A patch of protein surface that mixes exposed hydrocarbon with charge poses a double problem: a binder must cover the greasy side chains without stranding the neighbouring polar groups away from water. The DUF59 domain-containing protein from Nitrososphaerota presents such a patch, with leucines and a tryptophan among acidic helical residues, beside a loop and a strand.

Target sequence: MDKEKVLDQIWENLSYVIDPEVGVSILDLNLVQKLELSDDGTVNIEVRMTTPACPAMLAYQLANDVVEALKKVPEVKKINFKLLDHYMADQINEAIKESLEEKPA

The binder is a nanobody (VHH), which starts as: QVQLVESGGGLVQAGGSLRLSCAASGAISRISYMTWFRQAPGKEREFVAAVNADGSRTTYLPSVKGRFTISRDNAKNTVYLQMSSLKPEDTAVYYCGGYASTYGGVLTVSIYWGQGTQVTVSS

Here is the predicted structure of the unmutated complex.
């Protein structure tokens, strides 16, 4: 695959994911900390929260919005999501992992 | 190692103009999404402007829209912020942030931050 072109599509889709507490794109807030894209279409993405204590439902909604934005990219075949800097991160990460196992990319 | 370095700040009278630059250097393949933030004393860091990889999409804080223009020169891995009609409330340290890709079998993209450049607008 052309990984740089796929990355550009990923960024375009992520630019529309809005932090519901701030009302600004997660890219504009620099909340994506790391992204890895492999030739087999596996994406590893690490996202932090603006506030570590924000309500867990909002953090889960944000995590789900990120995953859904990635699913819209045809070359993305597998998604591994990791939420950073949230008090419920382990539980949210497990819930997202389970959701992806039921509805894969 | 990747570095982002801002320049172009300074002291300017209200109504004046400045052009900030943010140059990326190091072992990178390219810079994708780039942003400017600012932080005034005693205030939280505030989003100012962003530009996507090819420069085709820009986003602005509403209070600067029409006065500030973000642009980029991908051949130089540099992003610019042209500031016009400056007001005392624009006084802040301006930081750039950028998503830089590195070479490898796995494409890895990380966020990098500059050290900031001071902009002071006198009344």
């Amino acid at each position: 695959m052309d990984k740089e072109k796929v990355l550009d599509q990923i960024w375009e889709n992520l630019s529309y994911v809005i932090d519901p507490e701030v009302g600004v794109s997660i890219l504009d807030l620099n909340l994506v900390q790391k992204l890895e894209l492999s030739d087999d279409g596996t994406v590893n993405i690490e996202v932090r929260m603006t506030t570590p204590a924000c309500p867990a439902m909002l953090a889960y909604q944000l995590a789900n919005d990120v995953v859904e934005a990635l699913k819209k990219v045809p070359e993305v075949k597998k998604i591994n999501f990791k939420l950073l800097d949230h008090y419920m991160a382990d539980q949210i990460n497990e819930a997202i992992k389970e959701s992806l196992e039921e509805k894969p990319a | 190692q990747v570095q982002l370095v801002e320049s172009g700040g300074g002291l300017v009278q209200a109504g004046g103009s400045l052009r900030l630059s943010c140059a990326a250097s190091g072992a990178i393949s390219r810079i994708s999404y780039m942003t400017w933030f600012r932080q005034a004393p005693g205030k939280e860091r505030e989003f100012v402007a962003a530009v996507n990889a090819d420069g085709s999409r820009t986003t602005y804080l509403p209070s600067v829209k029409g006065r500030f223009t973000i642009s980029r020169d991908n051949a130089k891995n540099t992003v610019y912020l042209q500031m016009s009609s400056l007001k005392p409330e624009d006084t802040a340290v301006y930081y750039c942030g950028g998503y830089a890709s590195t070479y490898g079998g796995v494409l890895t993209v990380s966020i990098y931050w500059g050290q900031g450049t001071q902009v002071t607008v006198s009344s």

Numbering runs sequentially along each chain and follows no antibody scheme. Every structure and outcome here is a computed prediction, with nothing measured.

In the starting model, the binder's CDR3 loop pairs backbone to backbone with the target strand at L35 and L37, and covers target L7 and W11. Framework aromatics meet target D28, L29 and N30. Each trial alters the best design so far, called the template. Changed residues always belong to the binder.

## Trial 1: Positions 32 and 50

S32->L/A50->V enlarges two small residues. S32 in CDR1 grazes target W11, and A50 in CDR2 rests against target D28. The variant scores below the template. L32 reaches target L7 and W11, but V50 hardly meets D28, and binder F37 loses target L29. Poorer seating around D28 may outweigh the added hydrophobic contact.

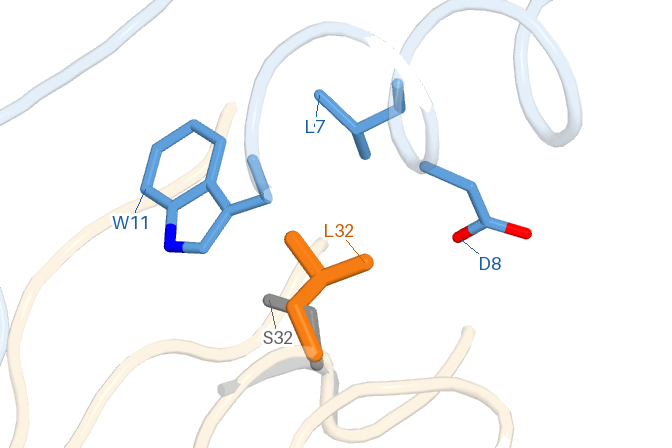
S32->L beside target L7, D8 and W11, with the old side chain gray, the new one orange and target residues blue. These views use one predicted model apiece and draw its polar contacts as dashes; some don't hold up in repeat predictions, and the text doesn't count them.

## Trial 2: Positions 52, 59 and 107

In N52->Q/T59->L/L107->F, the CDR2 residues contribute little: N52 has no stable contact and T59 brushes target D28. L107 in CDR3 lies against target K3, E4 and L7 and pairs with the L37 backbone. By the model, binding becomes far less likely. No reliable complex emerges, so crowding by the phenylalanine ring is only a guess.

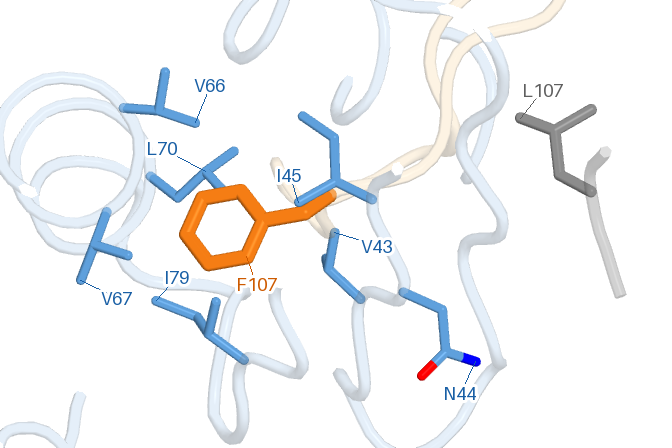
L107->F, with the variant laid onto the earlier design's pose and target V43, I45, V66 and L70 among the residues drawn.

## Trial 3: Positions 32 and 53

S32->P/A53->L replaces the serine near target W11 and a CDR2 alanine with no regular partner. The result scores far below the template and cannot be placed with confidence. Proline restricts the backbone and might distort CDR1, though the leucine could also be responsible.

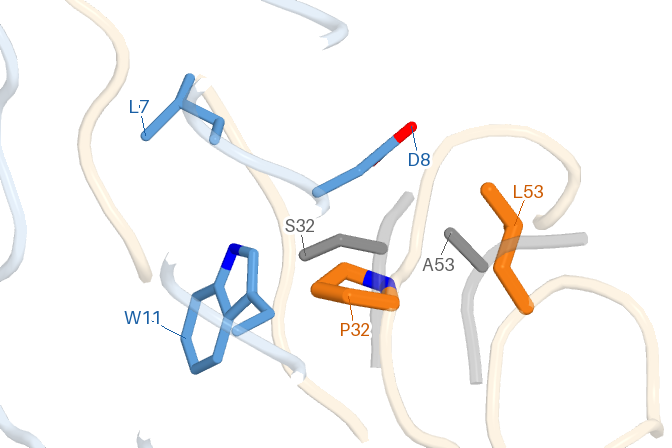
S32->P/A53->L with target L7, D8 and W11.

## Trial 4: Positions 35 and 50

T35->S/A50->Y alters a CDR1 threonine hydrogen-bonded to target N30 and the alanine against target D28. The model finds this variant far less likely to bind, and its position is uncertain. As with valine earlier, a larger residue at 50 may lack room, but neither case isolates that change.

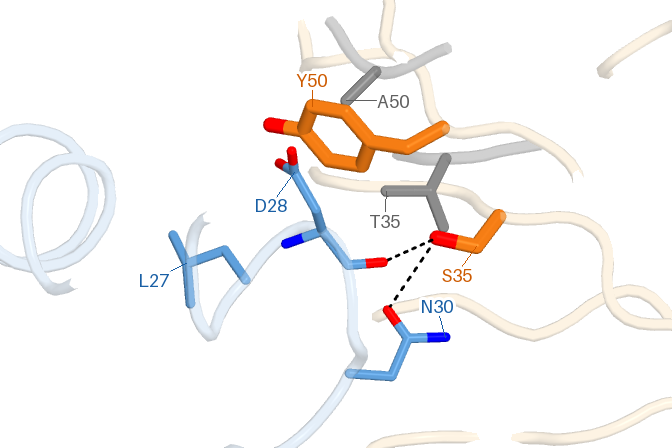
T35->S/A50->Y with target L27, D28 and N30.

## Trial 5: Positions 33 and 107

Y33->R/L107->I exchanges a CDR1 tyrosine lying on target L27 and the leucine beside target K3, E4 and L7. This design scores above the template and replaces it. R33 keeps the L27 contact and adds a salt bridge to target D28, while I107 retains K3 and the backbone pairing with target L37. Arginine is the likelier contributor, since its hydrocarbon stem suits leucine and its charged tip suits aspartate, but the changes are not tested apart.

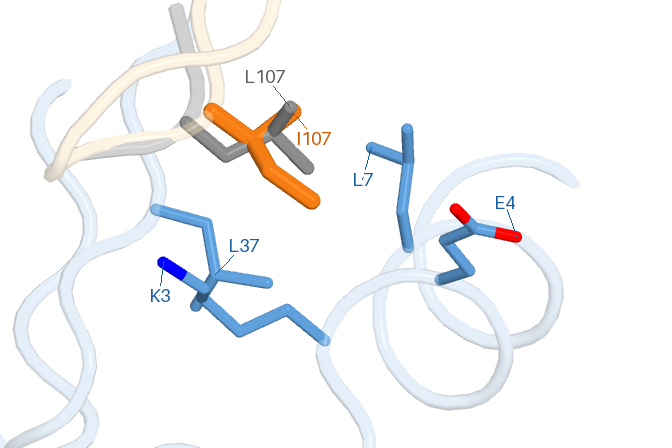
L107->I with target K3, E4, L7 and L37.

## Trial 6: Positions 30 and 110

R30->Y/S110->R replaces a CDR1 arginine salt-bridged to target D8 and a CDR3 serine that skims target Q33 and K34. Predicted binding is less likely. Y30 spreads over target E4, L7, D8 and W11 and hydrogen-bonds to D8, while R110 sits against the like-charged K34. That repulsion, the missing salt bridge or lost contacts near target D28 and L29 could cost more than the ring gains.

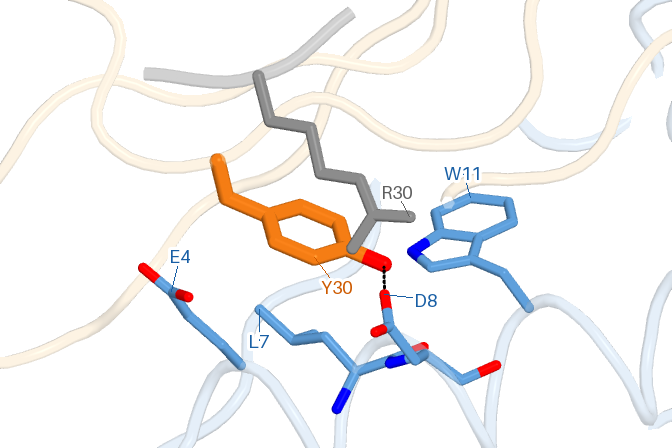
R30->Y with target E4, L7, D8 and W11.

## Trial 7: Positions 106, 110 and 111

V106->P/S110->K/I111->L runs along CDR3. V106 touches target E36, S110 is near target K34, and I111 contacts target N30 and Q33, pairing with the latter's backbone. The variant scores below the template. P106 still meets E36 and K110 only brushes Q33, while L111 keeps N30 but loses the backbone bond. Shorter strand pairing is a plausible cause.

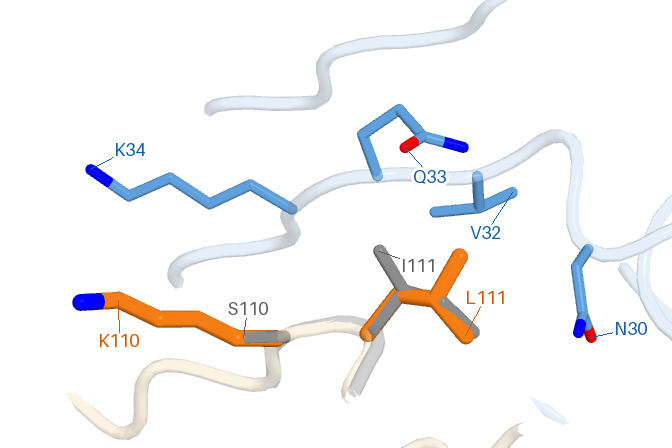
S110->K/I111->L with target N30, V32, Q33 and K34.

## Trial 8: Positions 108 and 109

T108->R/V109->Y alters the middle of the paired strand. T108 leans on target K34, and V109 nestles among target L7, W11 and L35, bonding to the L35 backbone. This design is far less likely to bind, by the model. Y109 has no persistent contact, and R108 merely grazes L35. The tyrosine may be too big for valine's place, and K34 may repel the arginine.

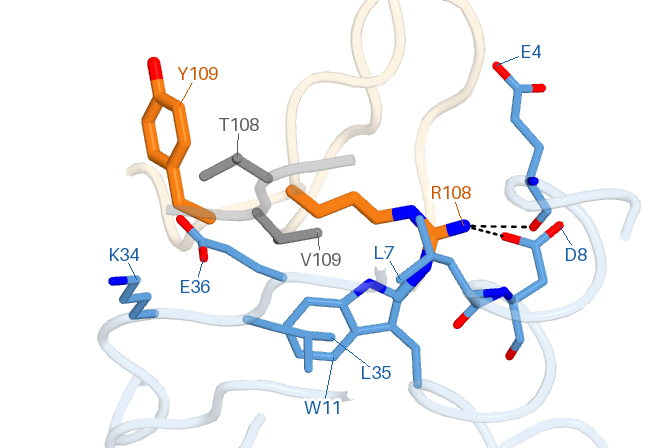
T108->R/V109->Y with target L7, W11, K34, L35 and E36.

## Trial 9: Positions 99, 105 and 109

Y99->D/G105->D/V109->Y involves the same valine and two other CDR3 residues. Y99 contacts target W11, L27, N30 and V32 and hydrogen-bonds to the V32 backbone, while the G105 backbone bonds to target K3. The score falls far below the template's, with no dependable structure. Besides the bulk at 109, an aspartate among the largely nonpolar neighbours of position 99 is probably costly.

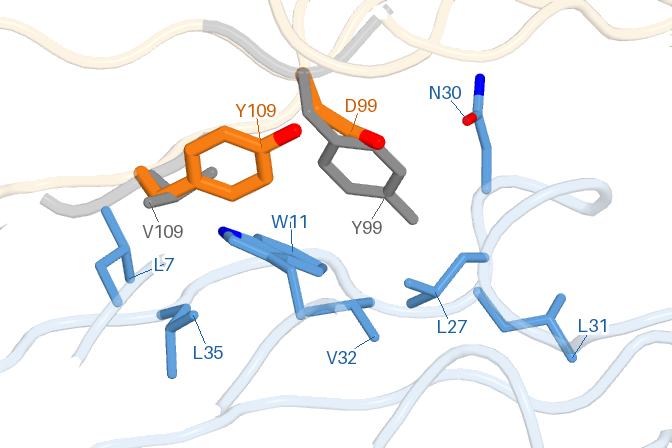
Y99->D/V109->Y with target L7, W11, L27, N30, V32 and L35.

## Trial 10: Positions 102 and 111

T102->E/I111->N replaces a CDR3 threonine without lasting target contact and the isoleucine against target N30 and Q33. The model rates binding far more likely, and both changes enter the template. N111 preserves the Q33 pairing, reaches target V32 and hydrogen-bonds to the N30 backbone. Binder G98 also gains a bond to N30, and Y99 to the target L27 backbone. An amide can satisfy backbone polar groups as isoleucine's side chain cannot, which may explain the gain. E102 stays out of steady contact, though an indirect effect remains possible.

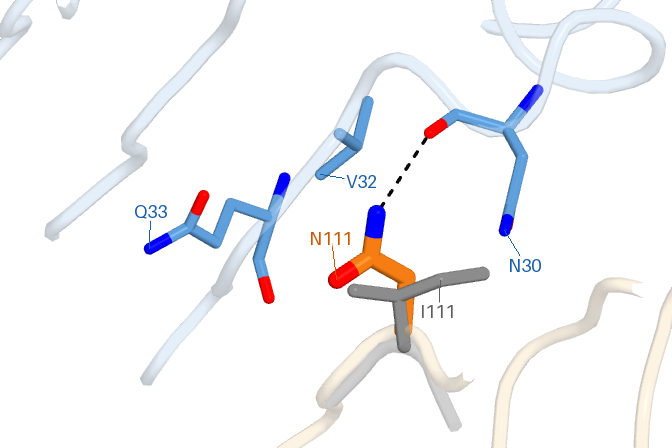
I111->N with target N30, V32 and Q33.

## Trial 11: Positions 32, 101 and 108

S32->D/S101->I/T108->V replaces three hydroxyl-bearing residues. S32 and S101 lightly touch target W11 and L7 respectively, and T108 rests on target K34. Scoring above the template, this variant takes its place. D32 lies against W11 and hydrogen-bonds to it, presumably through the indole NH. I101 and binder I107 now both contact L7, and V108 spans target K34 and E36. The new polar bond and fuller cover of L7 may both help.

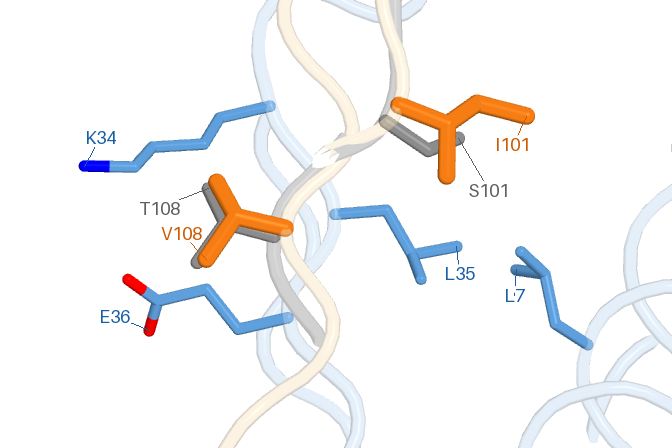
S101->I/T108->V with target L7, K34, L35 and E36.

## Trial 12: Positions 33, 105 and 109

R33->L/G105->E/V109->F affects the salt bridge to target D28, the glycine bonded to target K3, and the valine on target L7 and W11. It scores far below the template. E105 keeps the backbone bond, and F109 keeps valine's contacts while also resting on target L35. L33 holds only target L27. Losing its salt bridge is a reasonable suspect, although binder R57 now pairs with D28. Binder Y99 also loses contacts, perhaps displaced by the larger F109.

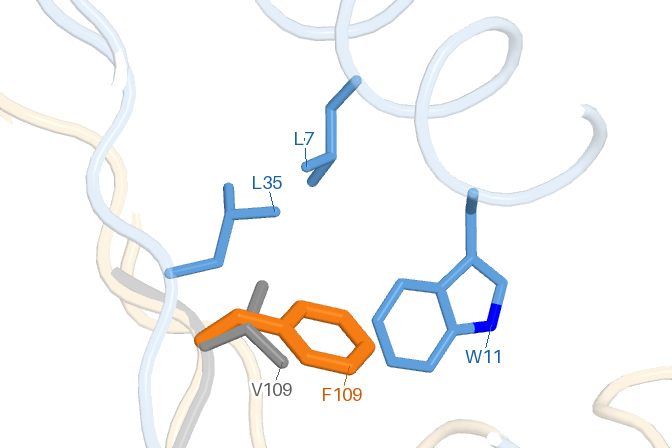
V109->F with target L7, W11 and L35.

## Trial 13: Positions 97, 99 and 112

G97->Y/Y99->F/Y112->N surrounds target N30, which G97 grazes and the Y112 backbone hydrogen-bonds. Y99 by now bonds to the backbone of target L27, L31 and V32. Binding is far less likely, by the model, and no trustworthy arrangement appears. Phenylalanine lacks the hydroxyl available for such bonds, and a ring at 97 could crowd the interface.

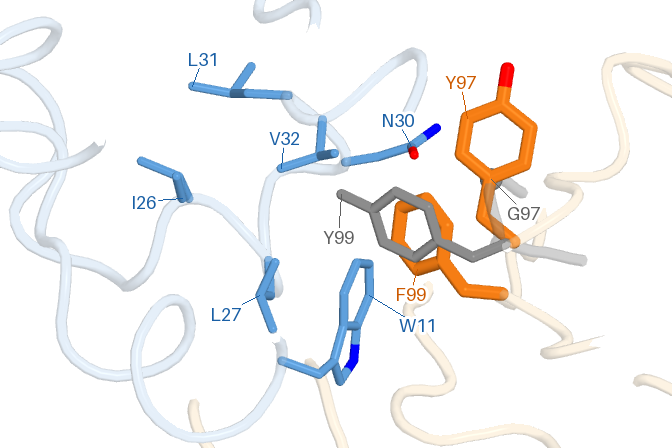
G97->Y/Y99->F with target W11, L27, N30, L31 and V32.

## Trial 14: Positions 99 and 101

Y99->M/I101->F swaps the tyrosine between target W11 and the N30 loop, along with the isoleucine on target L7. The pair scores far below the template. F101 covers both L7 and W11, but M99 retains only target W11 and V32, without the hydrogen bonds. This suggests that hydrophobic contact alone cannot do the tyrosine's job, although F101 may share the blame.

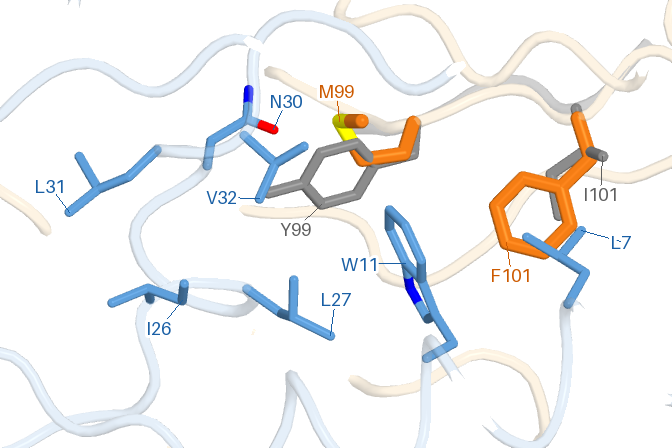
Y99->M/I101->F with target L7, W11, L27, N30 and V32.

## Trial 15: Positions 32 and 98

D32->G/G98->L replaces the aspartate bonded to target W11 and a CDR3 glycine at the edge of target N30. The model makes this design less likely to bind. G32 loses W11, and L98 gets no firmer hold on N30. Hydrogen bonds from binder Y99 to target L27 and from binder Y112 to N30 also disappear. Both the missing aspartate and a disturbed CDR3 base could matter.

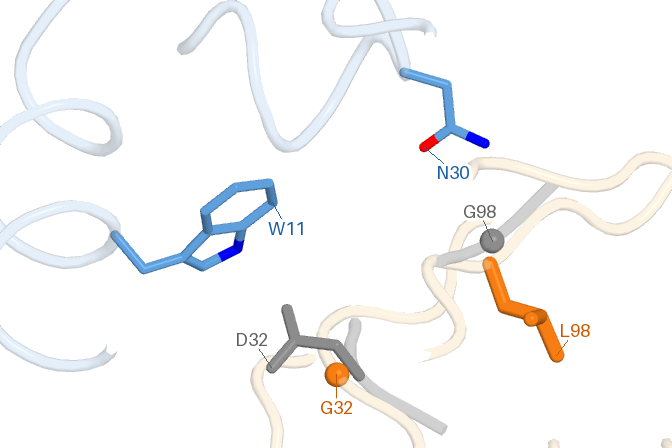
D32->G/G98->L with target W11 and N30.

## Trial 16: Positions 33, 99 and 107

R33->W/Y99->M/I107->E replaces the partner of target D28, the tyrosine at the target's N30 loop, and the isoleucine on target K3, E4 and L7. The variant lands far below the template, without a credible docked position. It gives up arginine's charge and tyrosine's hydroxyl and would put an acid near E4, any of which might hurt.

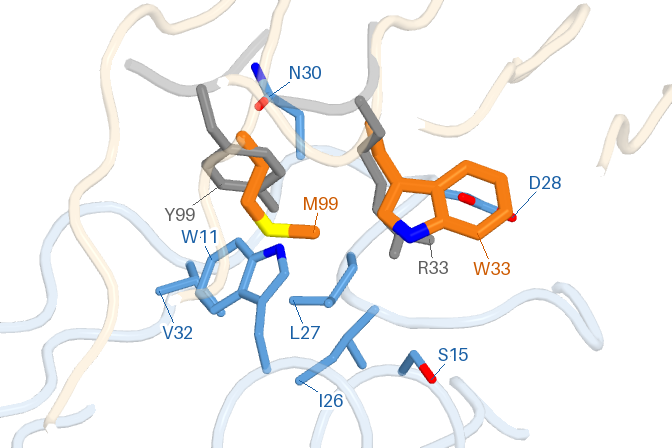
R33->W/Y99->M, with the variant laid onto the earlier design's pose, and target W11, L27, D28 and N30.

## Trial 17: Positions 57 and 99

R57->D/Y99->R reverses a CDR2 charge paired with target E12 and replaces the tyrosine against target W11, L27, N30 and V32. Predicted binding becomes far less likely, and the geometry is unresolved. In the template's arrangement, D57 would probably repel E12, and R99 would bring a charge into mostly nonpolar surroundings.

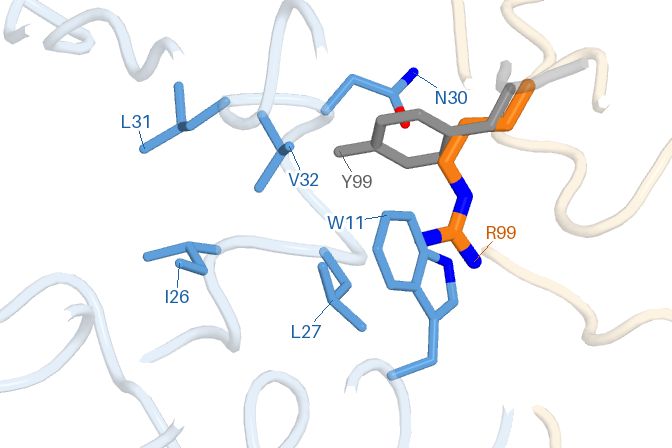
Y99->R with target W11, L27, N30, L31 and V32.

## Trial 18: Positions 50 and 111

A50->L/N111->E alters the alanine on target D28 and the asparagine bonded to the target N30 backbone. This variant scores far below the template and has no reliable placement. Leucine may overfill the space by D28, and a charged glutamate side chain cannot donate a hydrogen bond as asparagine does.

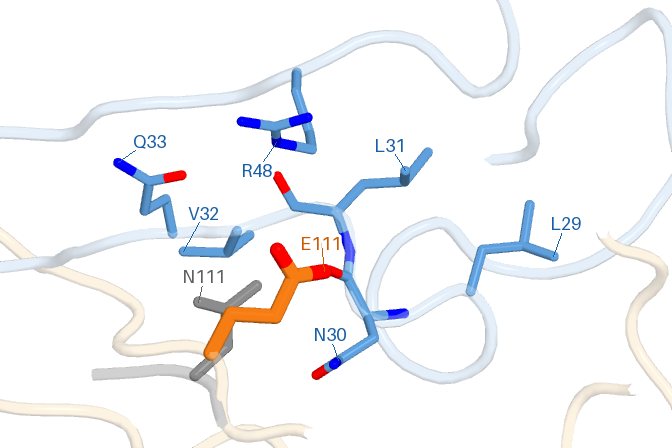
N111->E, with the variant laid onto the earlier design's pose, and target L29, N30, V32, Q33 and R48.

## What the predictions favor

The best design comes from trial 11 and carries S32->D/Y33->R/S101->I/T102->E/L107->I/T108->V/I111->N. It scores far above the start, and its interface is predicted with confidence.

Final sequence: QVQLVESGGGLVQAGGSLRLSCAASGAISRIDRMTWFRQAPGKEREFVAAVNADGSRTTYLPSVKGRFTISRDNAKNTVYLQMSSLKPEDTAVYYCGGYAIEYGGVIVVSNYWGQGTQVTVSS

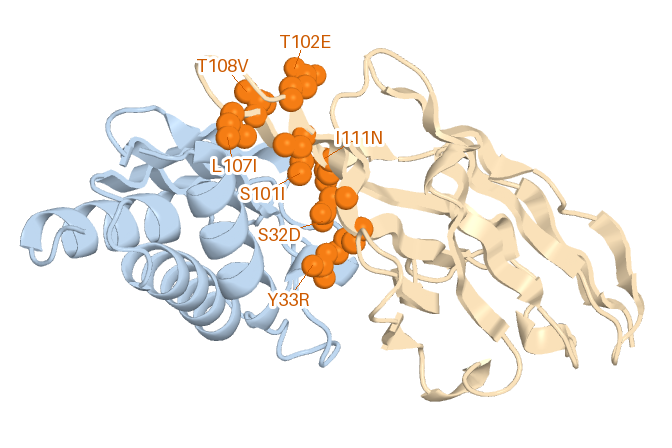
The whole final complex, with the target pale blue, the binder pale orange and side chains that differ from the start as orange spheres.

Every trial combines changes, so preferences at single positions are inferences. The predictions favor a CDR3 whose backbone at 107, 109 and 111 pairs with target L37, L35 and Q33. Aliphatic side chains, as in binder I101, I107 and V109, suit the surface around target L7. The target's N30 loop and nearby backbone call for neutral hydrogen-bond donors, supplied by binder Y99 and N111, while binder D32 offers an acceptor to target W11. Arginines at binder 30, 33 and 57 answer target D8, D28 and E12, and framework F37, F47 and W113 cover the region around target L29 and N30.

The predictions disfavor designs that replace binder Y99, enlarge A50, put aromatic rings at 107 or 109, remove those arginines, or place positive charge beside target K34. They favor compact hydrocarbon on the greasy patch, with a matching partner for the polar groups around it.